Side-chain replacements in an antibody Fv against a helix-turn-helix regulator

The target, a helix-turn-helix transcriptional regulator from Carnobacterium: MTTFDRIKKLADEHKISIAELERKLEFGNGIIRRWDKQNPASDKIVKVANFFDVTTDYLLGREADNKELTENDLSVLFRLNTDGLSEDKKKKVKEEMTRFMKYVIEDLKDDD

The starting Fv: VH: DVQLQESGPSLVKPSQTLSLTCSVTGDSVERMQWSWIRKFPGNRLEYMGYVDFFGNTGYNPSLKSRISITRDTSKNQYYLDLNSVTTEDTATYYCANQSFEYWGQGTLVTVSA VL: DIVLTQSPATLSVTPGNSVSLSCRASQSVVNSLHWYQQKSHESPRLLIKAASERLSGIPSRFSGSGSGTDFTLSINSVETEDFGMYFCQQRLSSPITFGGGTKLEIK

A model of the two together, with the target as the first chain:
């Protein structure tokens, strides 16, 4: 989920369009839509965060507990969450994660 | 007009789970971000965390392994669970809406043997 | 975490006089700094949003100023109902943090 997606949802819940939000914040047309693929300018993201009463970290997806995972994050999370388990249990966790990942990948390919 | 009200026990024993309910009227718990905040003796405020309109949560790292915030959209309520409490968790607990314009009245929870 | 340091801890004032309360952030919060009043046995009340935006229903004697790391809440001609605790809050970065508060009391 992108920064744009989060802002779109907030705007929808406040019953305003992205274009209305851009006008209220004195942005140029289409600036917020670019945030689907580009990092926002820091001054602009602060204005949006203040308008919706959320943190900039929330809009950027940097919240520690629910941020979107990268492949590197998955490796880190495995090590942290299996710390203290025996090697046999770590191996079992890896096996189950691998099986589940394969299942999800095959399911998504079938949707094509 | 949005109103929030905390409810739950006023006394919890150490090592137990502190569980509180925030009842919301005038708005929906699935539309906005909803927060828990606590105030310790001595007037120190601590932001605890939120649940948002996607059902995602964000927690203060100081509470990370002990805190859970959940919601029940059919009852228009959201909840705080704080595990393994100690006397240092004695505080007045508040729920608040996304803008922090509406707060519950607060509920004092004392952790004592 | 962004630490907010409020000063003074206690401020004694005669009603009718004006006061300024300070909040300093450990790093820039731009203008994402908010002010609350809390009276005894009440919930916090949001006064000022985004450094200087007074909320509806808040008396005009309250004003906020500052940006970056240094912020001020000003109360012109303090009234007896203004006595209580005042907190600043930053919402720029997670976790949201509060200052330690300033107690405004009658001299």

The site combines helical positions, including Lys9, Leu10, Glu13, His14, Val46, Asn50, Asp57 and Tyr58, with loops at Asp53 to Thr55 and Glu63 to Asp65. All structures and outcomes here come from a prediction model, not from measurement, and real binding may differ.

Binder residues are marked heavy-chain or light-chain and numbered sequentially along each chain, without an antibody numbering scheme. Unmarked residues belong to the target. Each trial modifies the incumbent, the best design so far.

Trial 1. Problem: Heavy-chain Arg31 rests against Glu13, near the like charge of Lys15. Heavy-chain Ser99 touches Asp53, and light-chain Ser32 hydrogen-bonds to Asn50. What happens to predicted affinity with heavy-chain Arg31Ser and Ser99Arg plus light-chain Ser32Gly? Solution: It falls sharply, and no reliable complex emerges. Arginine could in principle pair with Asp53 but may be too bulky here, although any of the three replacements could be responsible.

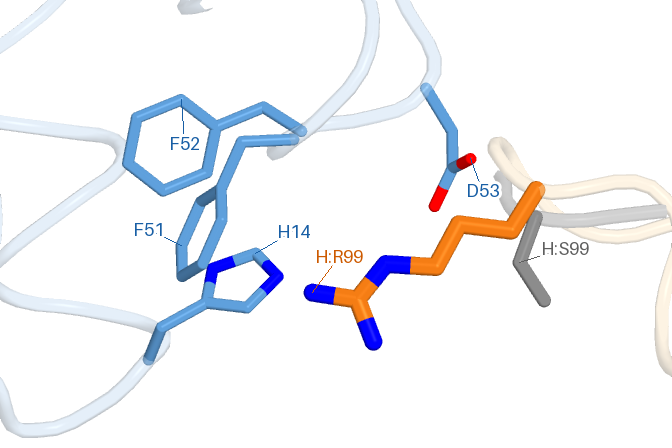
Heavy-chain Ser99Arg overlaid near His14, Phe52 and Asp53, with the old side chain gray, the new one orange and target residues blue. The close-ups each come from a single predicted structure, whose polar contacts are dashed; some don't hold up in repeat predictions, and the text doesn't count them.

Trial 2. Problem: Heavy-chain Gln33 grazes Val54 and Tyr58, heavy-chain Trp34 has no lasting target contact, and light-chain Val30 lies against Val46. Is a variant with heavy-chain Gln33Phe and Trp34Val plus light-chain Val30Gln expected at least to match the incumbent? Solution: Yes, it is predicted to surpass it, and it becomes the incumbent. Heavy-chain Phe33 settles against Val54 and Tyr58, while heavy-chain Val34 stays out of the interface. Light-chain Gln30 keeps the Val46 contact and adds a hydrogen bond to Ser42. Better nonpolar packing and the new bond may both contribute.

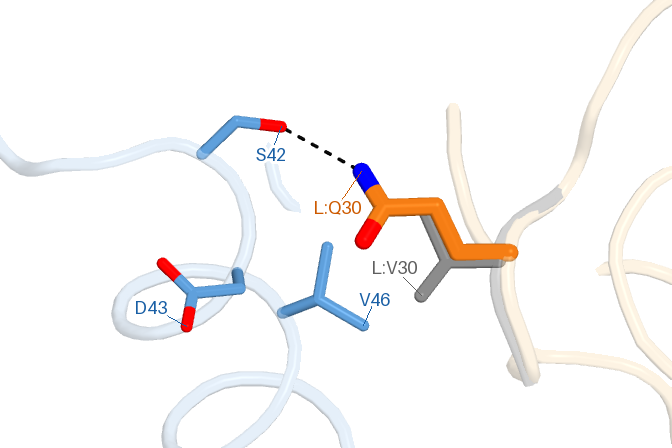
Light-chain Val30Gln overlaid near Ser42, Asp43 and Val46.

Trial 3. Problem: Heavy-chain Phe33 covers Val54 and Tyr58. Heavy-chain Tyr50 lies against Tyr58 and hydrogen-bonds to Glu63, and heavy-chain Phe53 spans Leu10, Glu13 and His14. Would a variant with heavy-chain Phe33Leu, Tyr50Asn and Phe53Met be preferred? Solution: No, the incumbent is predicted to bind far better, and the variant cannot be placed with confidence. Removing three aromatic rings probably sacrifices too much packing surface.

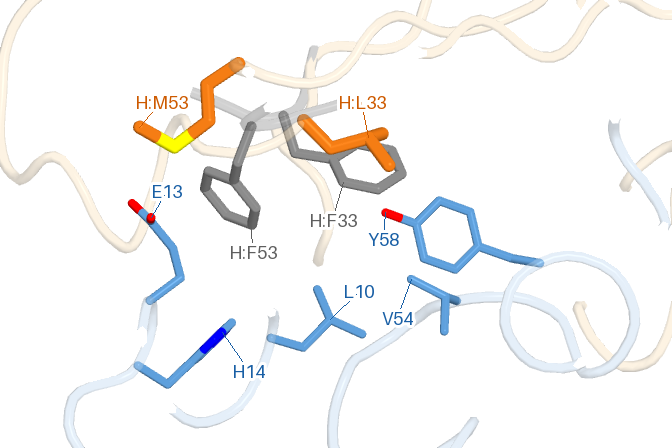
Heavy-chain Phe53Met and Phe33Leu overlaid near Leu10, Glu13, His14, Val54 and Tyr58.

Trial 4. Problem: Light-chain Arg91, in CDR-L3, forms a salt bridge with Asp53. Is the light-chain Arg91Gly variant a stronger predicted binder? Solution: No, it is much weaker, with no dependable binding position. Glycine supplies neither charge nor bulk and may loosen the loop. This lone replacement suggests that Asp53 needs its arginine partner.

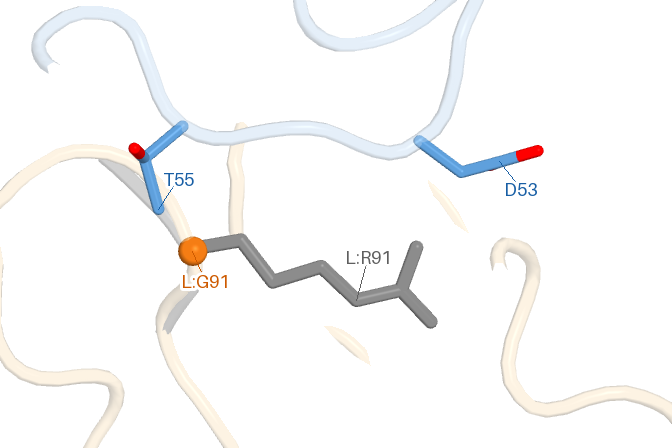
Light-chain Arg91Gly overlaid near Asp53 and Thr55.

Trial 5. Problem: Heavy-chain Phe53 contacts Leu10, Glu13 and His14, while light-chain Gln30 bonds to Ser42 and touches Val46. How does predicted affinity respond to heavy-chain Phe53Leu with light-chain Gln30Pro? Solution: It falls, and the Fv shifts on the target. Heavy-chain Leu53 retains only Glu13, and light-chain Pro30 merely brushes Val46, with no bond to Ser42. Both smaller side chains seem to lack the necessary reach.

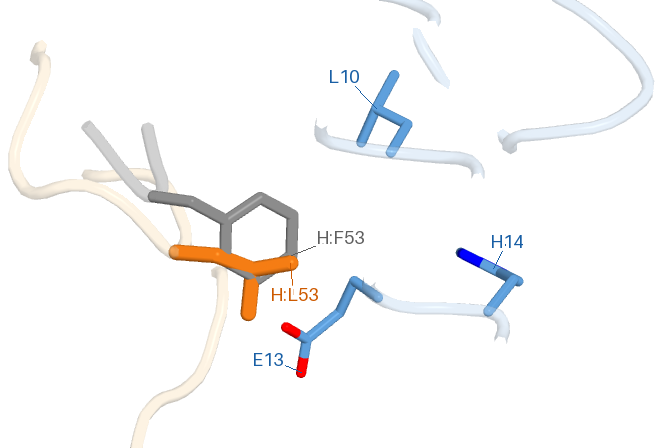
Heavy-chain Phe53Leu beside Leu10, Glu13 and His14.

Trial 6. Problem: Heavy-chain Asp52 sits against Tyr58 and hydrogen-bonds to it. Is heavy-chain Asp52Glu expected to meet the incumbent's standard? Solution: No, it is predicted to fall far short, and its placement is uncertain. The charge is unchanged, so the extra methylene probably pushes the carboxylate out of position.

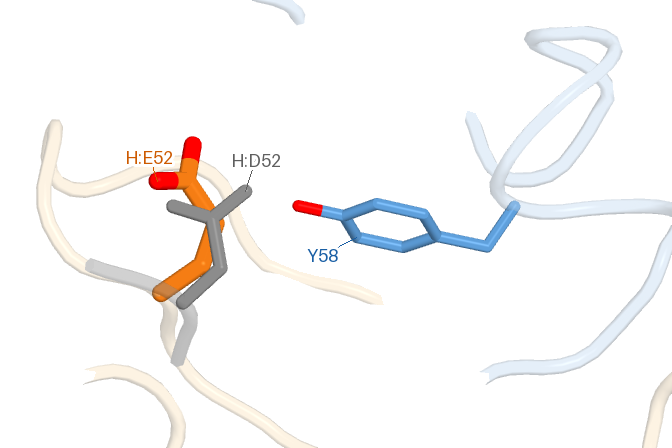
Heavy-chain Asp52Glu overlaid near Tyr58.

Trial 7. Problem: Heavy-chain Phe53 lies across Leu10, Glu13 and His14, and light-chain Asn31 hydrogen-bonds to Asn50. Would heavy-chain Phe53Tyr with light-chain Asn31Asp be favored for engaging the target? Solution: No, the incumbent is modelled as much the better binder, and the variant finds no convincing fit. The added hydroxyl may be hard to accommodate, or aspartate, which lacks the amide's hydrogen-bond donor, may suit Asn50 poorly.

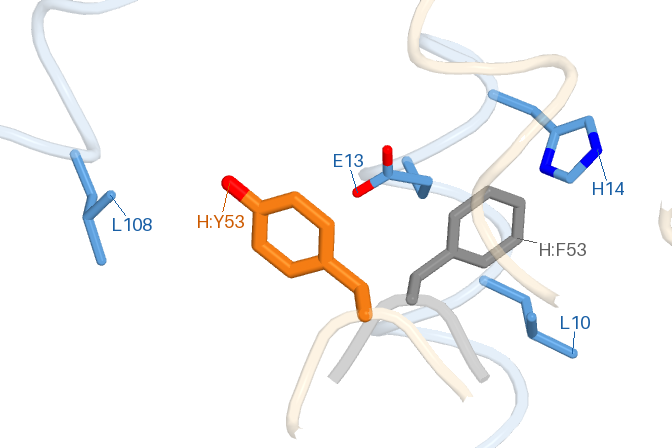
Heavy-chain Phe53Tyr overlaid near Leu10, Glu13, His14 and Leu108.

Trial 8. Problem: Light-chain Gln30 engages Ser42 and Val46, while light-chain Ser32 now only skims Asn50. Do light-chain Gln30Phe and Ser32Ala make a stronger predicted binder? Solution: Yes, and both pass into the new incumbent. Light-chain Phe30 contacts Ser42, Val46, Leu80 and Asp83, and light-chain Ser28 gains a hydrogen bond to Asp83. Light-chain Ala32 still only skims Asn50. The broad ring plausibly outweighs the lost Ser42 bond, though the alanine's share is unknown.

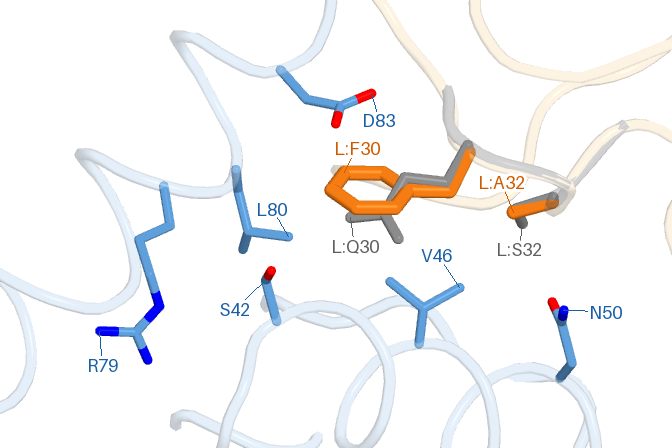
Light-chain Gln30Phe and Ser32Ala overlaid near Ser42, Val46, Asn50, Leu80 and Asp83.

Trial 9. Problem: Light-chain Ser93 makes only glancing contact with Thr55, Thr56 and Asp57. What does light-chain Ser93Glu do to predicted affinity? Solution: It lowers it. The new carboxylate sits close to that of Asp57, so repulsion is the likely cause.

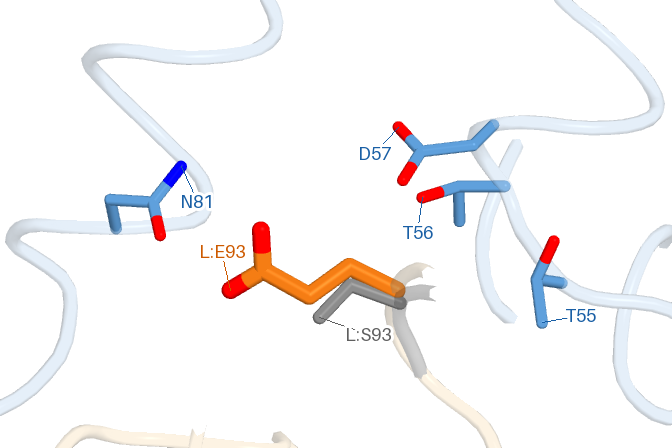
Light-chain Ser93Glu beside Thr55, Thr56, Asp57 and Asn81.

Trial 10. Problem: Heavy-chain Arg31 now forms a salt bridge with Glu13, and light-chain Ser28 bonds to Asp83. Is heavy-chain Arg31Ala with light-chain Ser28Phe expected to do at least as well as the incumbent? Solution: No, it is predicted to do far worse. Light-chain Phe28 touches Asp83 and Gly84 but cannot keep the hydrogen bond. Heavy-chain Ala31 leaves the interface, heavy-chain Glu30 lies near the like-charged Glu13, and contacts with His14 are lost. Trading attraction for repulsion at Glu13 may explain part of the drop.

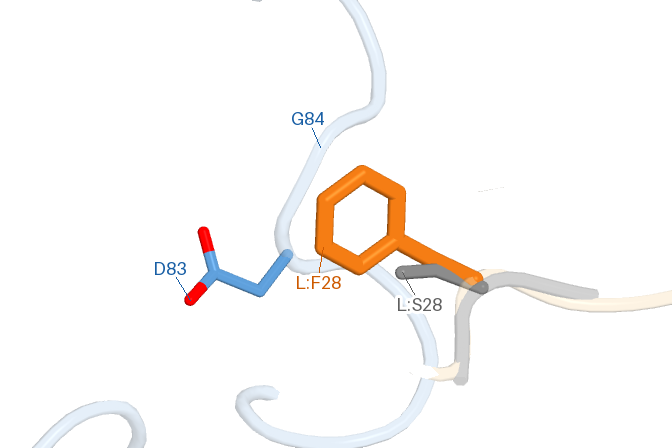
Light-chain Ser28Phe beside Asp83 and Gly84.

Trial 11. Problem: Heavy-chain Tyr50 contacts Tyr58 and bonds to Glu63, while light-chain Ser93 lightly touches Thr55 to Asp57. Would heavy-chain Tyr50Met with light-chain Ser93Gln be preferred? Solution: No, neither design is predicted to bind better, so the incumbent stays. Heavy-chain Met50 preserves the packing without the Glu63 bond, and light-chain Gln93 bonds to Asn81. Either the changes offset each other or neither bond matters much. The tolerance of neutral glutamine fits the idea that charge is the trouble in Trial 9.

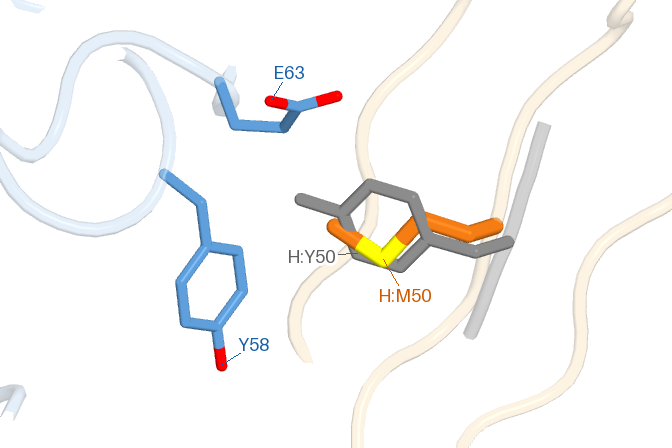
Heavy-chain Tyr50Met beside Tyr58 and Glu63.

Trial 12. Problem: Light-chain Ser28 bonds to Asp83. Light-chain Lys49, a framework residue, pairs with Asp53 and hydrogen-bonds to the Asn50 backbone. Do light-chain Ser28Ala and Lys49Ser give a stronger predicted binder? Solution: No, a much weaker one, without a credible bound position. Serine lacks lysine's length and charge, and alanine cannot bond to Asp83, so either loss may count.

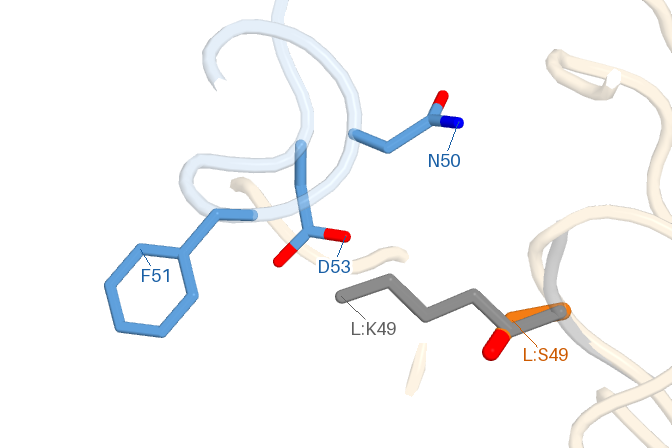
Light-chain Lys49Ser overlaid near Asn50, Phe51 and Asp53.

Trial 13. Problem: Heavy-chain Arg31 pairs with Glu13, and heavy-chain Gly58 just reaches Glu63. What happens to predicted affinity with heavy-chain Arg31Asn and Gly58Arg? Solution: It drops steeply, and the modelled complex is unreliable. Asparagine cannot form the salt bridge, and arginine may not fit in glycine's place, despite the acidic residues nearby.

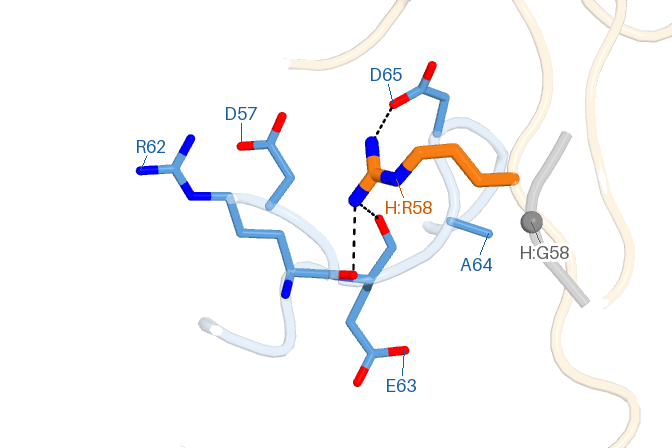
Heavy-chain Gly58Arg beside Asp57, Arg62, Glu63 and Asp65.

Trial 14. Problem: Light-chain Ser28 bonds to Asp83, and light-chain Lys49 engages Asn50 and Asp53. Are light-chain Ser28Thr and Lys49Asn expected at least to equal the incumbent? Solution: No, the variant is predicted to fall well short and has no trustworthy placement. Threonine keeps a hydroxyl, so suspicion rests mainly on the missing lysine, although threonine's branching could also interfere.

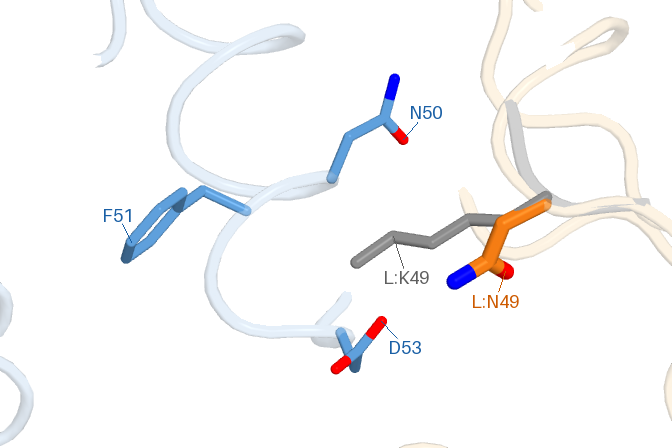
Light-chain Lys49Asn overlaid near Asn50, Phe51 and Asp53.

Trial 15. Problem: Heavy-chain Gln98, in CDR-H3, hydrogen-bonds to His14 and the Phe52 backbone. Would heavy-chain Gln98Asn be preferred? Solution: Yes, it is predicted to bind better and becomes the incumbent. Heavy-chain Asn98 gives up His14 but bonds to the backbone of both Phe52 and Asp53, and heavy-chain Phe54 gains contact with Leu10. The shorter amide seems to fit this backbone better. The gain comes even though light-chain Ser28 leaves Asp83 and light-chain Phe30 leaves Leu80.

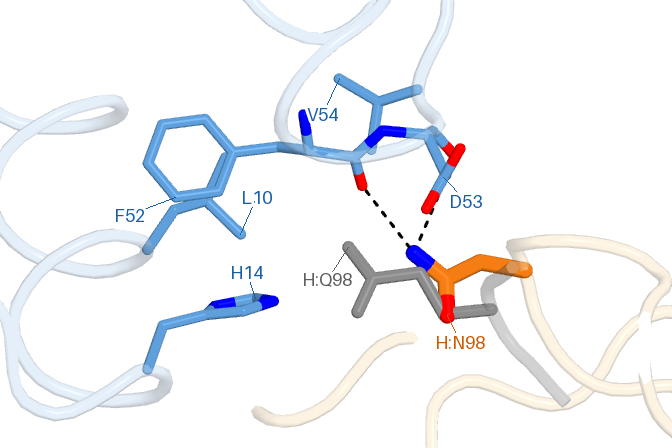
Heavy-chain Gln98Asn beside His14, Phe52, Asp53 and Val54.

Trial 16. Problem: Heavy-chain Tyr50 rests on Tyr58 and Glu63, and light-chain Asn31 bonds to Asn50. Do heavy-chain Tyr50Thr and light-chain Asn31Leu strengthen predicted binding? Solution: No, they weaken it greatly, leaving the Fv's position in doubt. Threonine may be too short to pack as tyrosine and methionine do, and leucine's side chain cannot hydrogen-bond.

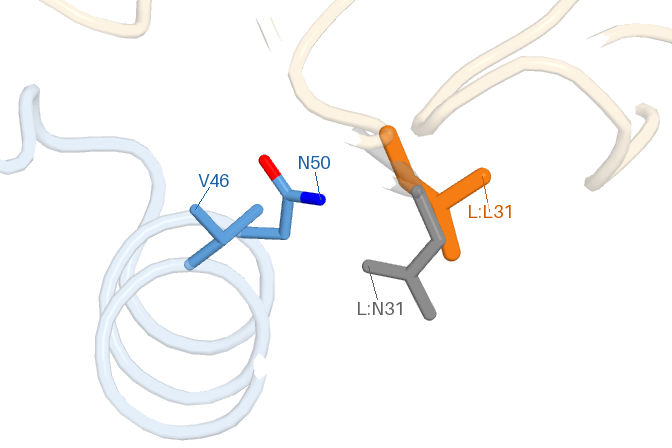
Light-chain Asn31Leu beside Val46 and Asn50.

Trial 17. Problem: Heavy-chain Phe33 sits against Val54 and Tyr58. How does predicted affinity change with heavy-chain Phe33Leu alone? Solution: It falls sharply. Heavy-chain Leu33 loses Tyr58 and scarcely reaches Val54, and heavy-chain Asn98 loses its bond to the Asp53 backbone. Hydrophobicity alone appears insufficient without the ring's size and shape.

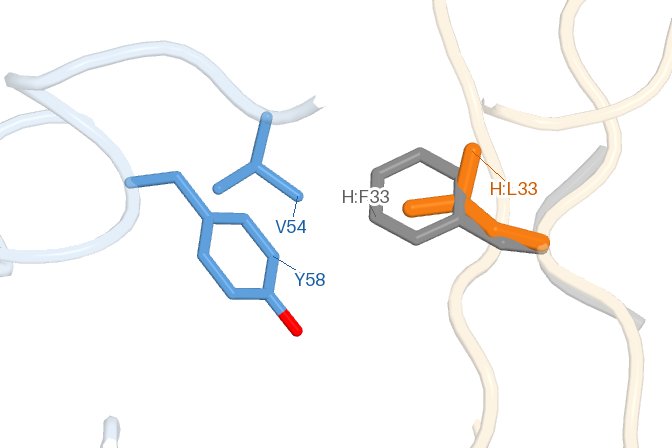
Heavy-chain Phe33Leu beside Val54 and Tyr58.

The best design overall comes from Trial 15 and carries heavy-chain Gln33Phe, Trp34Val and Gln98Asn with light-chain Val30Phe and Ser32Ala. It is predicted to bind far better than the starting Fv, with moderate confidence in the interface.

Its sequence: VH: DVQLQESGPSLVKPSQTLSLTCSVTGDSVERMFVSWIRKFPGNRLEYMGYVDFFGNTGYNPSLKSRISITRDTSKNQYYLDLNSVTTEDTATYYCANNSFEYWGQGTLVTVSA VL: DIVLTQSPATLSVTPGNSVSLSCRASQSVFNALHWYQQKSHESPRLLIKAASERLSGIPSRFSGSGSGTDFTLSINSVETEDFGMYFCQQRLSSPITFGGGTKLEIK

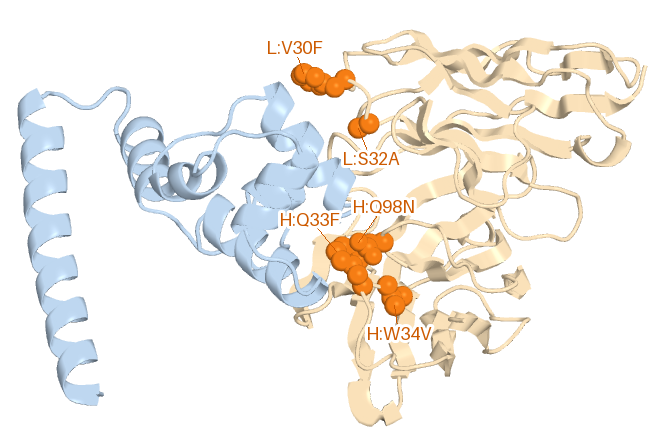
The final complex, with the target pale blue, the binder pale orange and side chains that differ from the start as orange spheres.

The predictions favor a binder that surrounds Asp53 with positive charge and fits closely against Val54 and Tyr58. Single replacements give the clearest support, pointing to light-chain Arg91 for Asp53, heavy-chain Asn98 for the adjoining backbone, heavy-chain Phe33 for Val54 and Tyr58, and the short heavy-chain Asp52 for bonding to Tyr58.

Combined replacements suggest, less firmly, keeping light-chain Lys49 at Asp53, light-chain Asn31 at Asn50 and heavy-chain Arg31 at Glu13. They also favor phenylalanine at heavy-chain 53 and light-chain 30 to cover the helices, and a large side chain at heavy-chain 50. The changes to avoid, on these predictions, are adding negative charge beside Asp57, removing the positive partners of Asp53, shrinking the packing side chains and lengthening those whose hydrogen bonds already fit.